# Nanobody against a TraR/DksA family transcriptional regulator from Microcella, mutation by mutation

The target is a TraR/DksA family transcriptional regulator from Microcella, and the binder is a nanobody.

Target sequence: MSNERDEHGAADALARRRAEAAARVEQMRHELRAVQSARSTNSDDDEHDPEGATMSQAWSQVSGVLDSAVRELDELDTALERVATGDYGICRRCGRAIDPARLDARPGAALCIDCARLAG

Starting nanobody: EVQLVESGGGTVQPGGSLRLSCEVSGTISRIFIMGWDRQAPGKQRELVATIFSDGSLNYADSVKGRFAISRDKDKNTVYLEMNNLKPEDTAVYYCDVVTRLRGSGTPEESWGQGTQVTVSS

This is the structural model for those sequences.
Amino acid sequence: MSNERDEHGAADALARRRAEAAARVEQMRHELRAVQSARSTNSDDDEHDPEGATMSQAWSQVSGVLDSAVRELDELDTALERVATGDYGICRRCGRAIDPARLDARPGAALCIDCARLAG
Amino acid sequence: EVQLVESGGGTVQPGGSLRLSCEVSGTISRIFIMGWDRQAPGKQRELVATIFSDGSLNYADSVKGRFAISRDKDKNTVYLEMNNLKPEDTAVYYCDVVTRLRGSGTPEESWGQGTQVTVSS
Repeated sequence: MSNERDEHGAADALARRRAEAAARVEQMRHELRAVQSARSTNSDDDEHDPEGATMSQAWSQVSGVLDSAVRELDELDTALERVATGDYGICRRCGRAIDPARLDARPGAALCIDCARLAG
Repeated sequence: EVQLVESGGGTVQPGGSLRLSCEVSGTISRIFIMGWDRQAPGKQRELVATIFSDGSLNYADSVKGRFAISRDKDKNTVYLEMNNLKPEDTAVYYCDVVTRLRGSGTPEESWGQGTQVTVSS
């Protein structure tokens, strides 16, 4: 039956989250370039390099945020692939629905929590 | 390991065009991003263009409307078509990727060796 309202909007919600994650990834990549450039202006100083030490801390912090954003992008891409194949939110082992909270936290989950425990 | 091989750089006059290409290989389980950086001598390294795995694109303001990024998923190759080149586009251009390697849980950004683009009258 045709449905003008978005009553099954999982794909739309995932696409919105993906766009936000992609934007965050780009922001963090831009910030890494800025930190990298600042580090490269400190040539051969090892003990008298407080700017270099500060920039190394900034690099580590931005890299950590970037890693988290890329992992979220990976999860969302996996989820969208499963929407396209019709198995999003369905446990691959037992066929039951995966809890919505688990999908919210890990959109790319292929197994419900019970089956995931059995695999590990 | 990821290997990146750039080509297509060179010297052109202002207003000219170049097409860069970058072939990506290695034991990769997923590619999230392919793109291009550049760095002119004494300048900050900057993002030029990005293509995400879903085909969405991002460009630096300084190149919008002049540069076009695209990819060939069958060959894991990314291209940068550069049109209406200006002296300020003179730089080493680096292919970059954000990938996860087979057996790794951590995504990594990698860059190629770079290819020189020189725009001089």

Every structure and every outcome below is a computer prediction; nothing here was measured in an assay.

## CDR3 and CDR1 on the helices

The first mutant is V98M + E109A, both in CDR3. In the starting design, Val98 packs against the target's Val70, while Glu109 forms salt bridges with the target's Arg29 and Arg33. Predicted affinity decreases sharply, and the starting design remains the running best. No reliable placement of the mutant is predicted, so its new contacts can't be described. A likely factor is that Ala109 has no charge to offer the two arginines, though Met98 may share the blame.

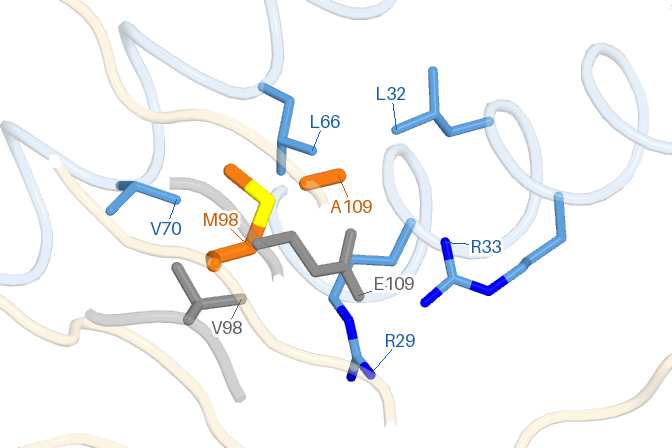
Close-up of V98M + E109A, with the old side chains in gray, the new ones in orange and target residues including Arg29, Arg33 and Val70 in blue. Here and below, any dashes link polar atoms that lie close in one sampled model; some don't hold up in repeat predictions, and the text doesn't count them.

Next comes F32N + I33T in CDR1. Phe32 lies against the target's Val70 and Asp74, and Ile33 against its Arg29. The pair is predicted to be damaging, so the running best stays put. The nanobody also settles in a different pose: Asn32 hydrogen-bonds to Asp87 and to the backbone of Gly86 and packs on Ile90, while Thr33 hydrogen-bonds to the backbone of Gly95 and packs against it. Both mutations swap apolar side chains for polar ones, which probably weakens the hold on the original site.

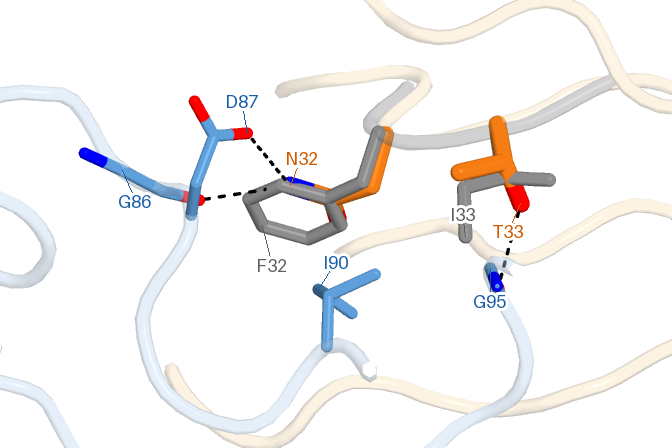
Close-up of F32N + I33T, with the old binder laid onto the new pose and the target's Gly86, Asp87, Ile90 and Gly95 shown.

## CDR2 and the loops beside it

T50Y + F52N changes two CDR2 residues. Thr50 hydrogen-bonds to the target's Glu26 and Arg29, and Phe52 packs among Ala22, Val25, Glu26 and Leu73. Predicted affinity drops by a large margin, and the running best is unchanged. The model gives no trustworthy pose for the mutant. Asn52 is small and polar, a poor match for the apolar residues around Phe52, but the bulkier Tyr50 could equally be at fault.

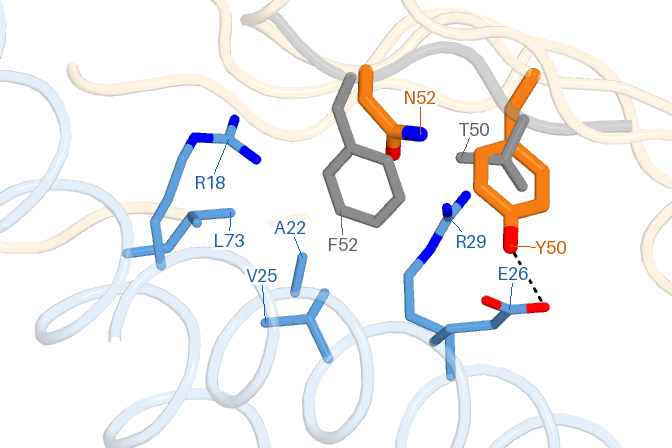
Close-up of T50Y + F52N beside the target's Ala22, Val25, Glu26, Arg29 and Leu73.

The mutant F52I + R100Y keeps an apolar residue at 52 in CDR2 and removes a positive charge at 100 in CDR3. Phe52 has the contacts just described, and Arg100 forms a salt bridge with the target's Asp74. This combination is predicted to be strongly damaging and is not carried forward. Again the binding pose is too uncertain to read. Ile52 is smaller than Phe and not aromatic, and Tyr100 can't replace the charge facing Asp74; either loss could contribute.

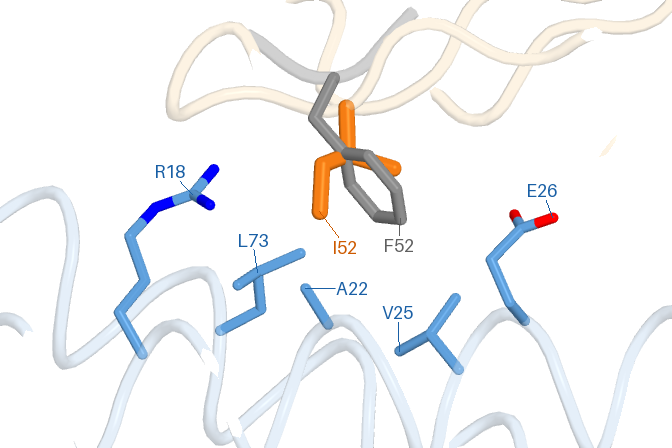
Close-up of F52I, laid onto the earlier design's pose, near the target's Ala22, Val25, Glu26 and Leu73.

F32V + I33D returns to CDR1, where Phe32 packs on the target's Val70 and Asp74 and Ile33 on Arg29. Predicted affinity falls heavily, leaving the running best in place. With no dependable pose, only the chemistry can be weighed: Val32 stays apolar but offers less surface than Phe, while Asp33 replaces an apolar side chain with a charged one. Which matters more is unresolved.

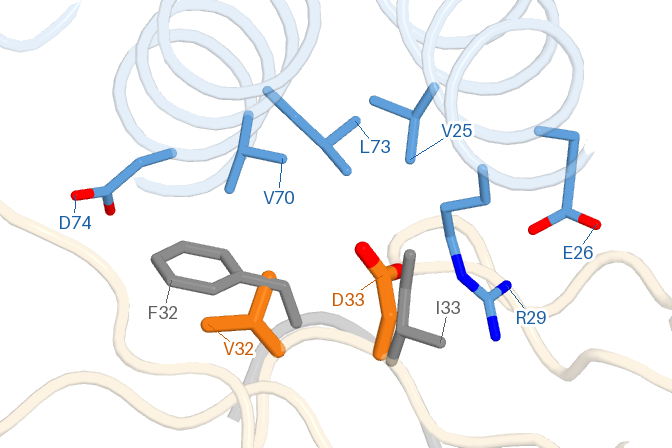
Close-up of F32V + I33D, laid onto the earlier design's pose, with the target's Arg29, Val70 and Asp74 among the residues shown.

R30M + E109Q alters one charged residue in CDR1 and one in CDR3. Arg30 makes salt bridges with the target's Asp74 and Glu81 and a hydrogen bond to Thr78; Glu109 bridges Arg29 and Arg33. The double mutant is predicted to be far weaker, and the running best stands. Its pose is not predicted with confidence. Both mutations erase a charge that faces opposite charges on the target, which plausibly explains the drop without saying which loss costs more.

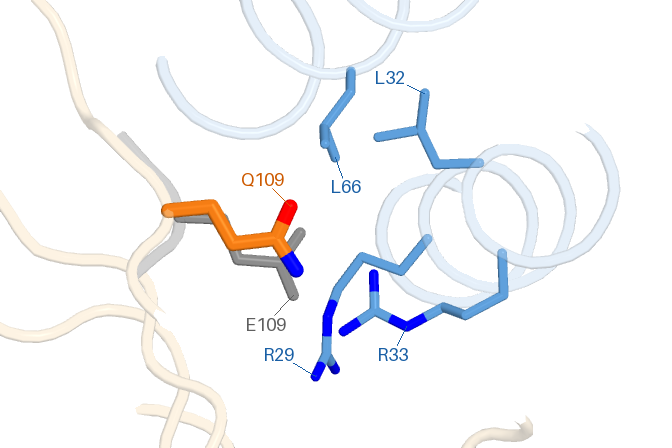
Close-up of E109Q, laid onto the earlier design's pose, near the target's Arg29, Leu32, Arg33 and Leu66.

## The CDR3 stretch from 100 to 109

T106R + P107V changes two neighbours in CDR3. Thr106 hydrogen-bonds to the target's Arg71, and Pro107 packs on Val70 and Arg71. Predicted affinity increases, and this mutant becomes the running best. Val107 keeps both of Pro107's contacts and adds Asp67. Arg106 is only marginally in contact with Arg71, and the binder's Arg45 loses a backbone hydrogen bond to Ser37. The wider packing of Val107 may be what helps, but the two mutations are not separated.

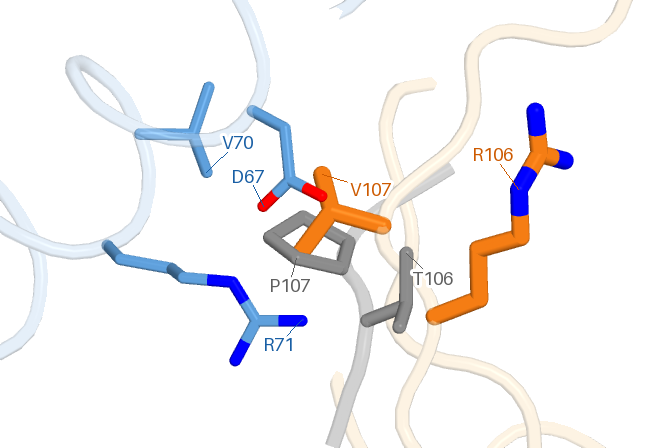
Close-up of T106R + P107V beside the target's Asp67, Val70 and Arg71.

R100N + E109N, also in CDR3, is built on that new background. Arg100 bridges the target's Asp74 but sits close to the like-charged Arg71; Glu109 bridges Arg29 and Arg33 and packs on Arg29. The pair is predicted to be damaging, and the running best is kept. Asn109 still hydrogen-bonds to Arg33 and packs on Leu32, while Asn100 has little more than a glancing contact with Arg71. Neutral Asn can't form the salt bridges of either original residue, a probable reason for the loss.

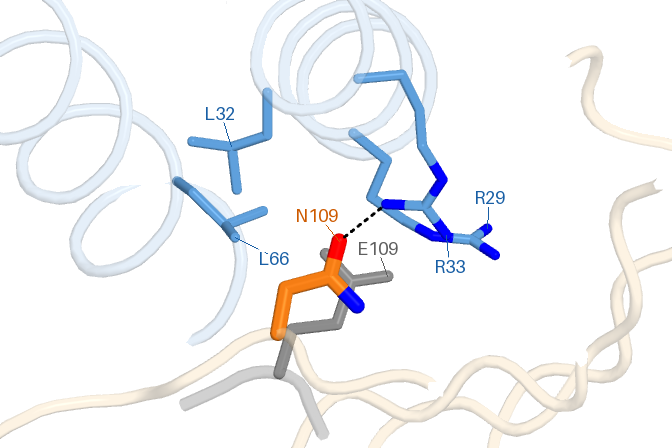
Close-up of E109N near the target's Arg29, Leu32, Arg33 and Leu66.

## All three loops around the charged residues

I33H + D54N pairs CDR1 with CDR2. Ile33 packs on the target's Arg29; Asp54 forms a salt bridge with Arg18, although it also lies near the like-charged Asp77. Predicted affinity decreases greatly, and the running best does not change. No firm pose emerges. Asn54 gives up the charge that pairs with Arg18, and His33 is more polar than Ile, so both changes are suspects.

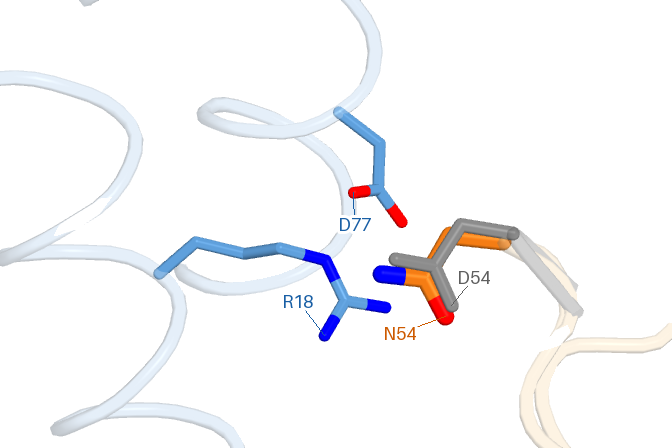
Close-up of D54N, laid onto the earlier design's pose, near the target's Arg18 and Asp77.

F52V + E109L puts apolar side chains at both positions. In the running best, Phe52 packs on the target's Ala22, Glu26 and Leu73, and Glu109 holds Arg29 and Arg33. The mutant is predicted to bind less well and is dropped. Val52 reaches only Ala22, while Leu109 packs on Leu32 and Arg33. Arg30 gains a salt bridge with Asp77, yet this doesn't rescue the design. The smaller Val52 and the missing charge at 109 both fit the decline.

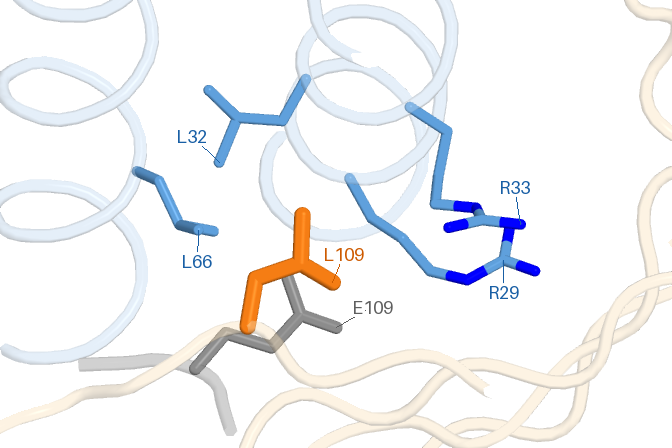
Close-up of E109L near the target's Arg29, Leu32, Arg33 and Leu66.

T50H + V98M joins CDR2 and CDR3. Thr50 hydrogen-bonds to the target's Glu26 and Arg29, and Val98 packs on Val70. Predicted affinity decreases, so the running best remains. His50 keeps a hydrogen bond to Arg29 and packs on it but loses Glu26. Met98 keeps Val70 and adds Leu66. The lost Glu26 contact may outweigh the extra packing, though the contacts don't settle it.

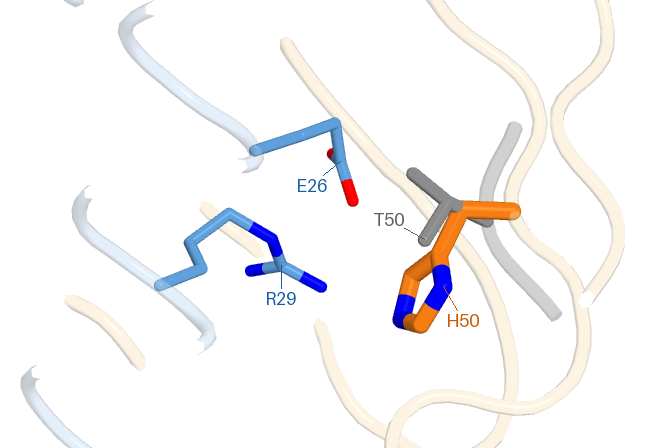
Close-up of T50H beside the target's Glu26 and Arg29.

F32Y + V107K combines a CDR1 change with one in CDR3. Phe32 packs on the target's Val70 and Asp74; Val107 packs on Asp67, Val70 and Arg71. The mutant is predicted to be severely damaging, and the running best holds. Tyr32 retains its packing and gains a hydrogen bond to Asp74. Lys107 also keeps its neighbours, with a new backbone hydrogen bond to Asp67, but its positive charge now sits close to Arg71. That repulsion is a reasonable suspect, since few contacts are lost.

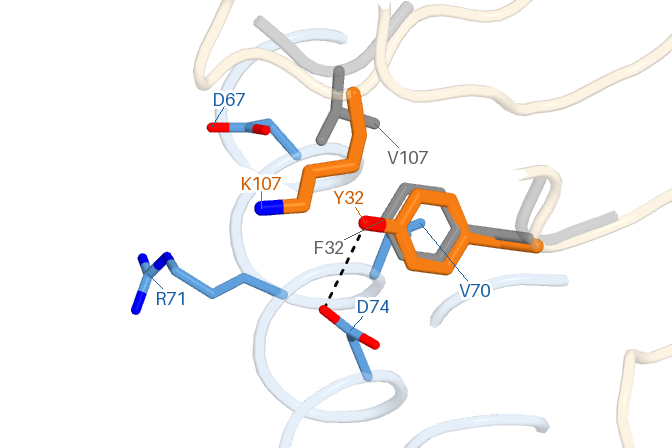
Close-up of F32Y + V107K near the target's Asp67, Val70, Arg71 and Asp74.

## CDR2 and CDR3 along the acidic edge

S53R + G105P places a long, charged side chain in CDR2 and a proline in CDR3. Ser53 hydrogen-bonds to the target's Asp77, and Gly105 makes a backbone hydrogen bond to Arg71. Predicted affinity increases, and this mutant is the new running best. Arg53 forms salt bridges with Asp74 and Glu81, hydrogen-bonds to Thr78 and the backbone of Asp74, and packs on Asp77. Pro105 keeps the bond to Arg71, while the binder's Arg100 loses its salt bridge with Asp74. A positive charge suits this acidic patch, though Pro105 may also contribute.

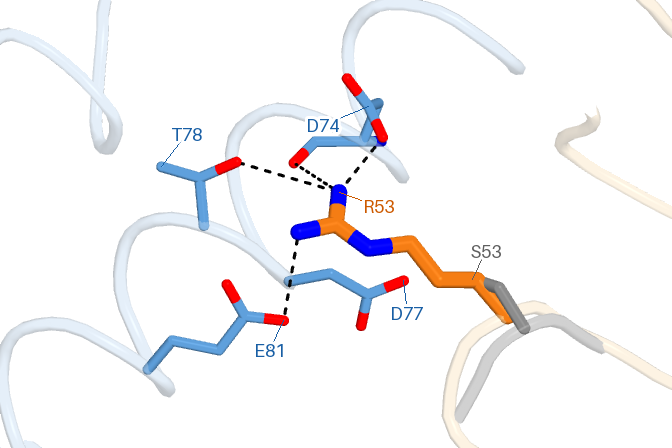
Close-up of S53R among the target's Asp74, Asp77, Thr78 and Glu81.

R106G + E109Y stays within CDR3. Arg106 only grazes the target's Asp67 and Arg71, whereas Glu109 bridges Arg29 and Arg33. The pair is predicted to be damaging, and the running best carries on. Gly106 has the same marginal contacts as Arg106. Tyr109 packs on Arg29, Leu32 and Arg33 and hydrogen-bonds to Arg33, but it carries no negative charge for the arginines, the likelier source of the loss.

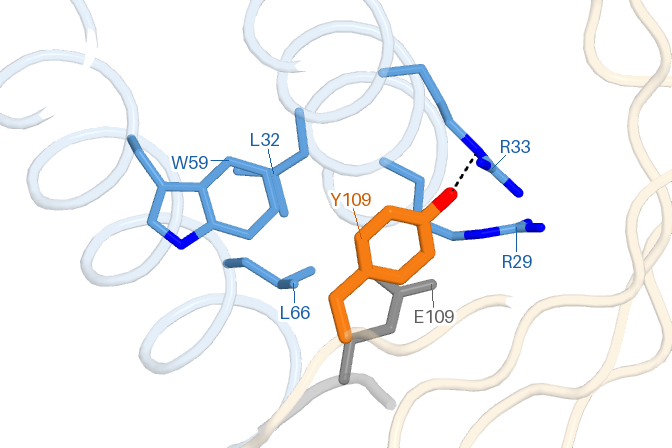
Close-up of E109Y near the target's Arg29, Leu32, Arg33, Trp59 and Leu66.

F52Y + V98I makes two conservative changes, in CDR2 and CDR3. Phe52 packs on the target's Ala22, Glu26 and Leu73, and Val98 on Val70. The mutant is predicted to be tolerated, with affinity essentially unchanged, so the running best is retained. Tyr52 stays on Glu26 and Leu73 and gains a hydrogen bond to Glu26 but leaves Ala22; Ile98 adds packing on Arg29. Meanwhile Thr50 loses its Glu26 contacts. Gains and losses seem roughly to cancel.

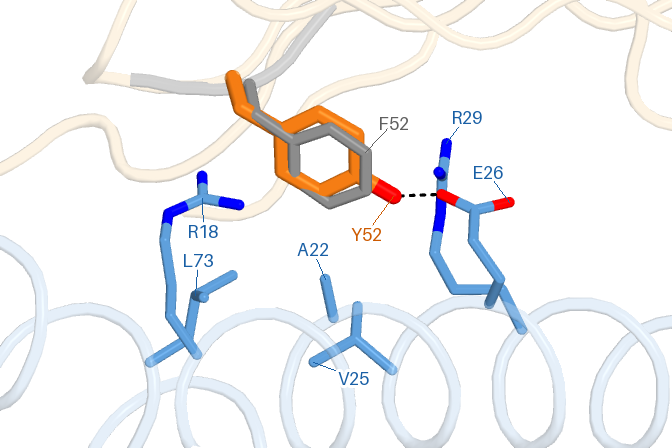
Close-up of F52Y near the target's Ala22, Val25, Glu26, Arg29 and Leu73.

F52W + S56Q changes two CDR2 positions. Phe52 has the same contacts as before, and Ser56 just reaches the target's Arg18. Predicted affinity decreases, and the running best is unchanged. Trp52 packs on Ala22, Val25, Glu26 and Leu73, and Gln56 touches Arg18 no more than Ser56 did. However, Thr50 loses its contacts with Glu26, and Arg53 its hydrogen bond to the backbone of Asp74. The bulk of Trp52 may disturb these neighbours.

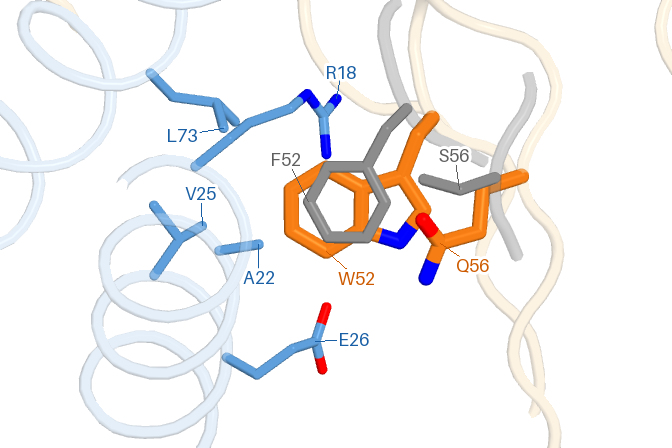
Close-up of F52W + S56Q near the target's Arg18, Ala22, Val25, Glu26 and Leu73.

The overall best is therefore the starting design with T106R + P107V + S53R + G105P. Its predicted affinity is far above the start's, with moderate confidence in the modelled interface.

Final nanobody: EVQLVESGGGTVQPGGSLRLSCEVSGTISRIFIMGWDRQAPGKQRELVATIFRDGSLNYADSVKGRFAISRDKDKNTVYLEMNNLKPEDTAVYYCDVVTRLRGSPRVEESWGQGTQVTVSS

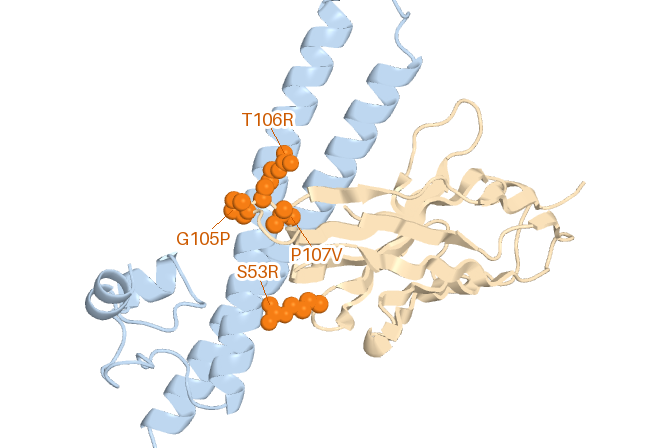
The whole final complex, with the target in pale blue, the binder in pale orange and the side chains that differ from the start as orange spheres.

## What this target wants from a binder

The predictions favor a negative charge at 109, facing the target's Arg29 and Arg33. Ala, Gln, Asn, Leu and Tyr all accompany a decline there, though always alongside a second mutation. Asp54, opposite Arg18, looks worth keeping for a similar reason, on thinner evidence.

Position 52 favors an aromatic of moderate size. Phe works and Tyr appears tolerated, while Asn, Ile, Val and Trp all occur in weaker mutants. At 32, Phe is the safest choice, and Ile33 is best left alone, since no replacement at either position comes out ahead. Thr50, which can reach both Glu26 and Arg29, also outperforms the mutants carrying Tyr or His.

Near the target's Asp74, Asp77 and Glu81, the predictions favor a positive charge, as with Arg53 and probably Arg30. At 107, a compact apolar residue such as Val looks suitable, and Lys close to Arg71 looks risky. The separate contributions of Arg106 and Pro105 remain unknown.

Above all, avoid trading a charge that pairs with the target for extra packing: new contacts alone often fail to raise predicted affinity here.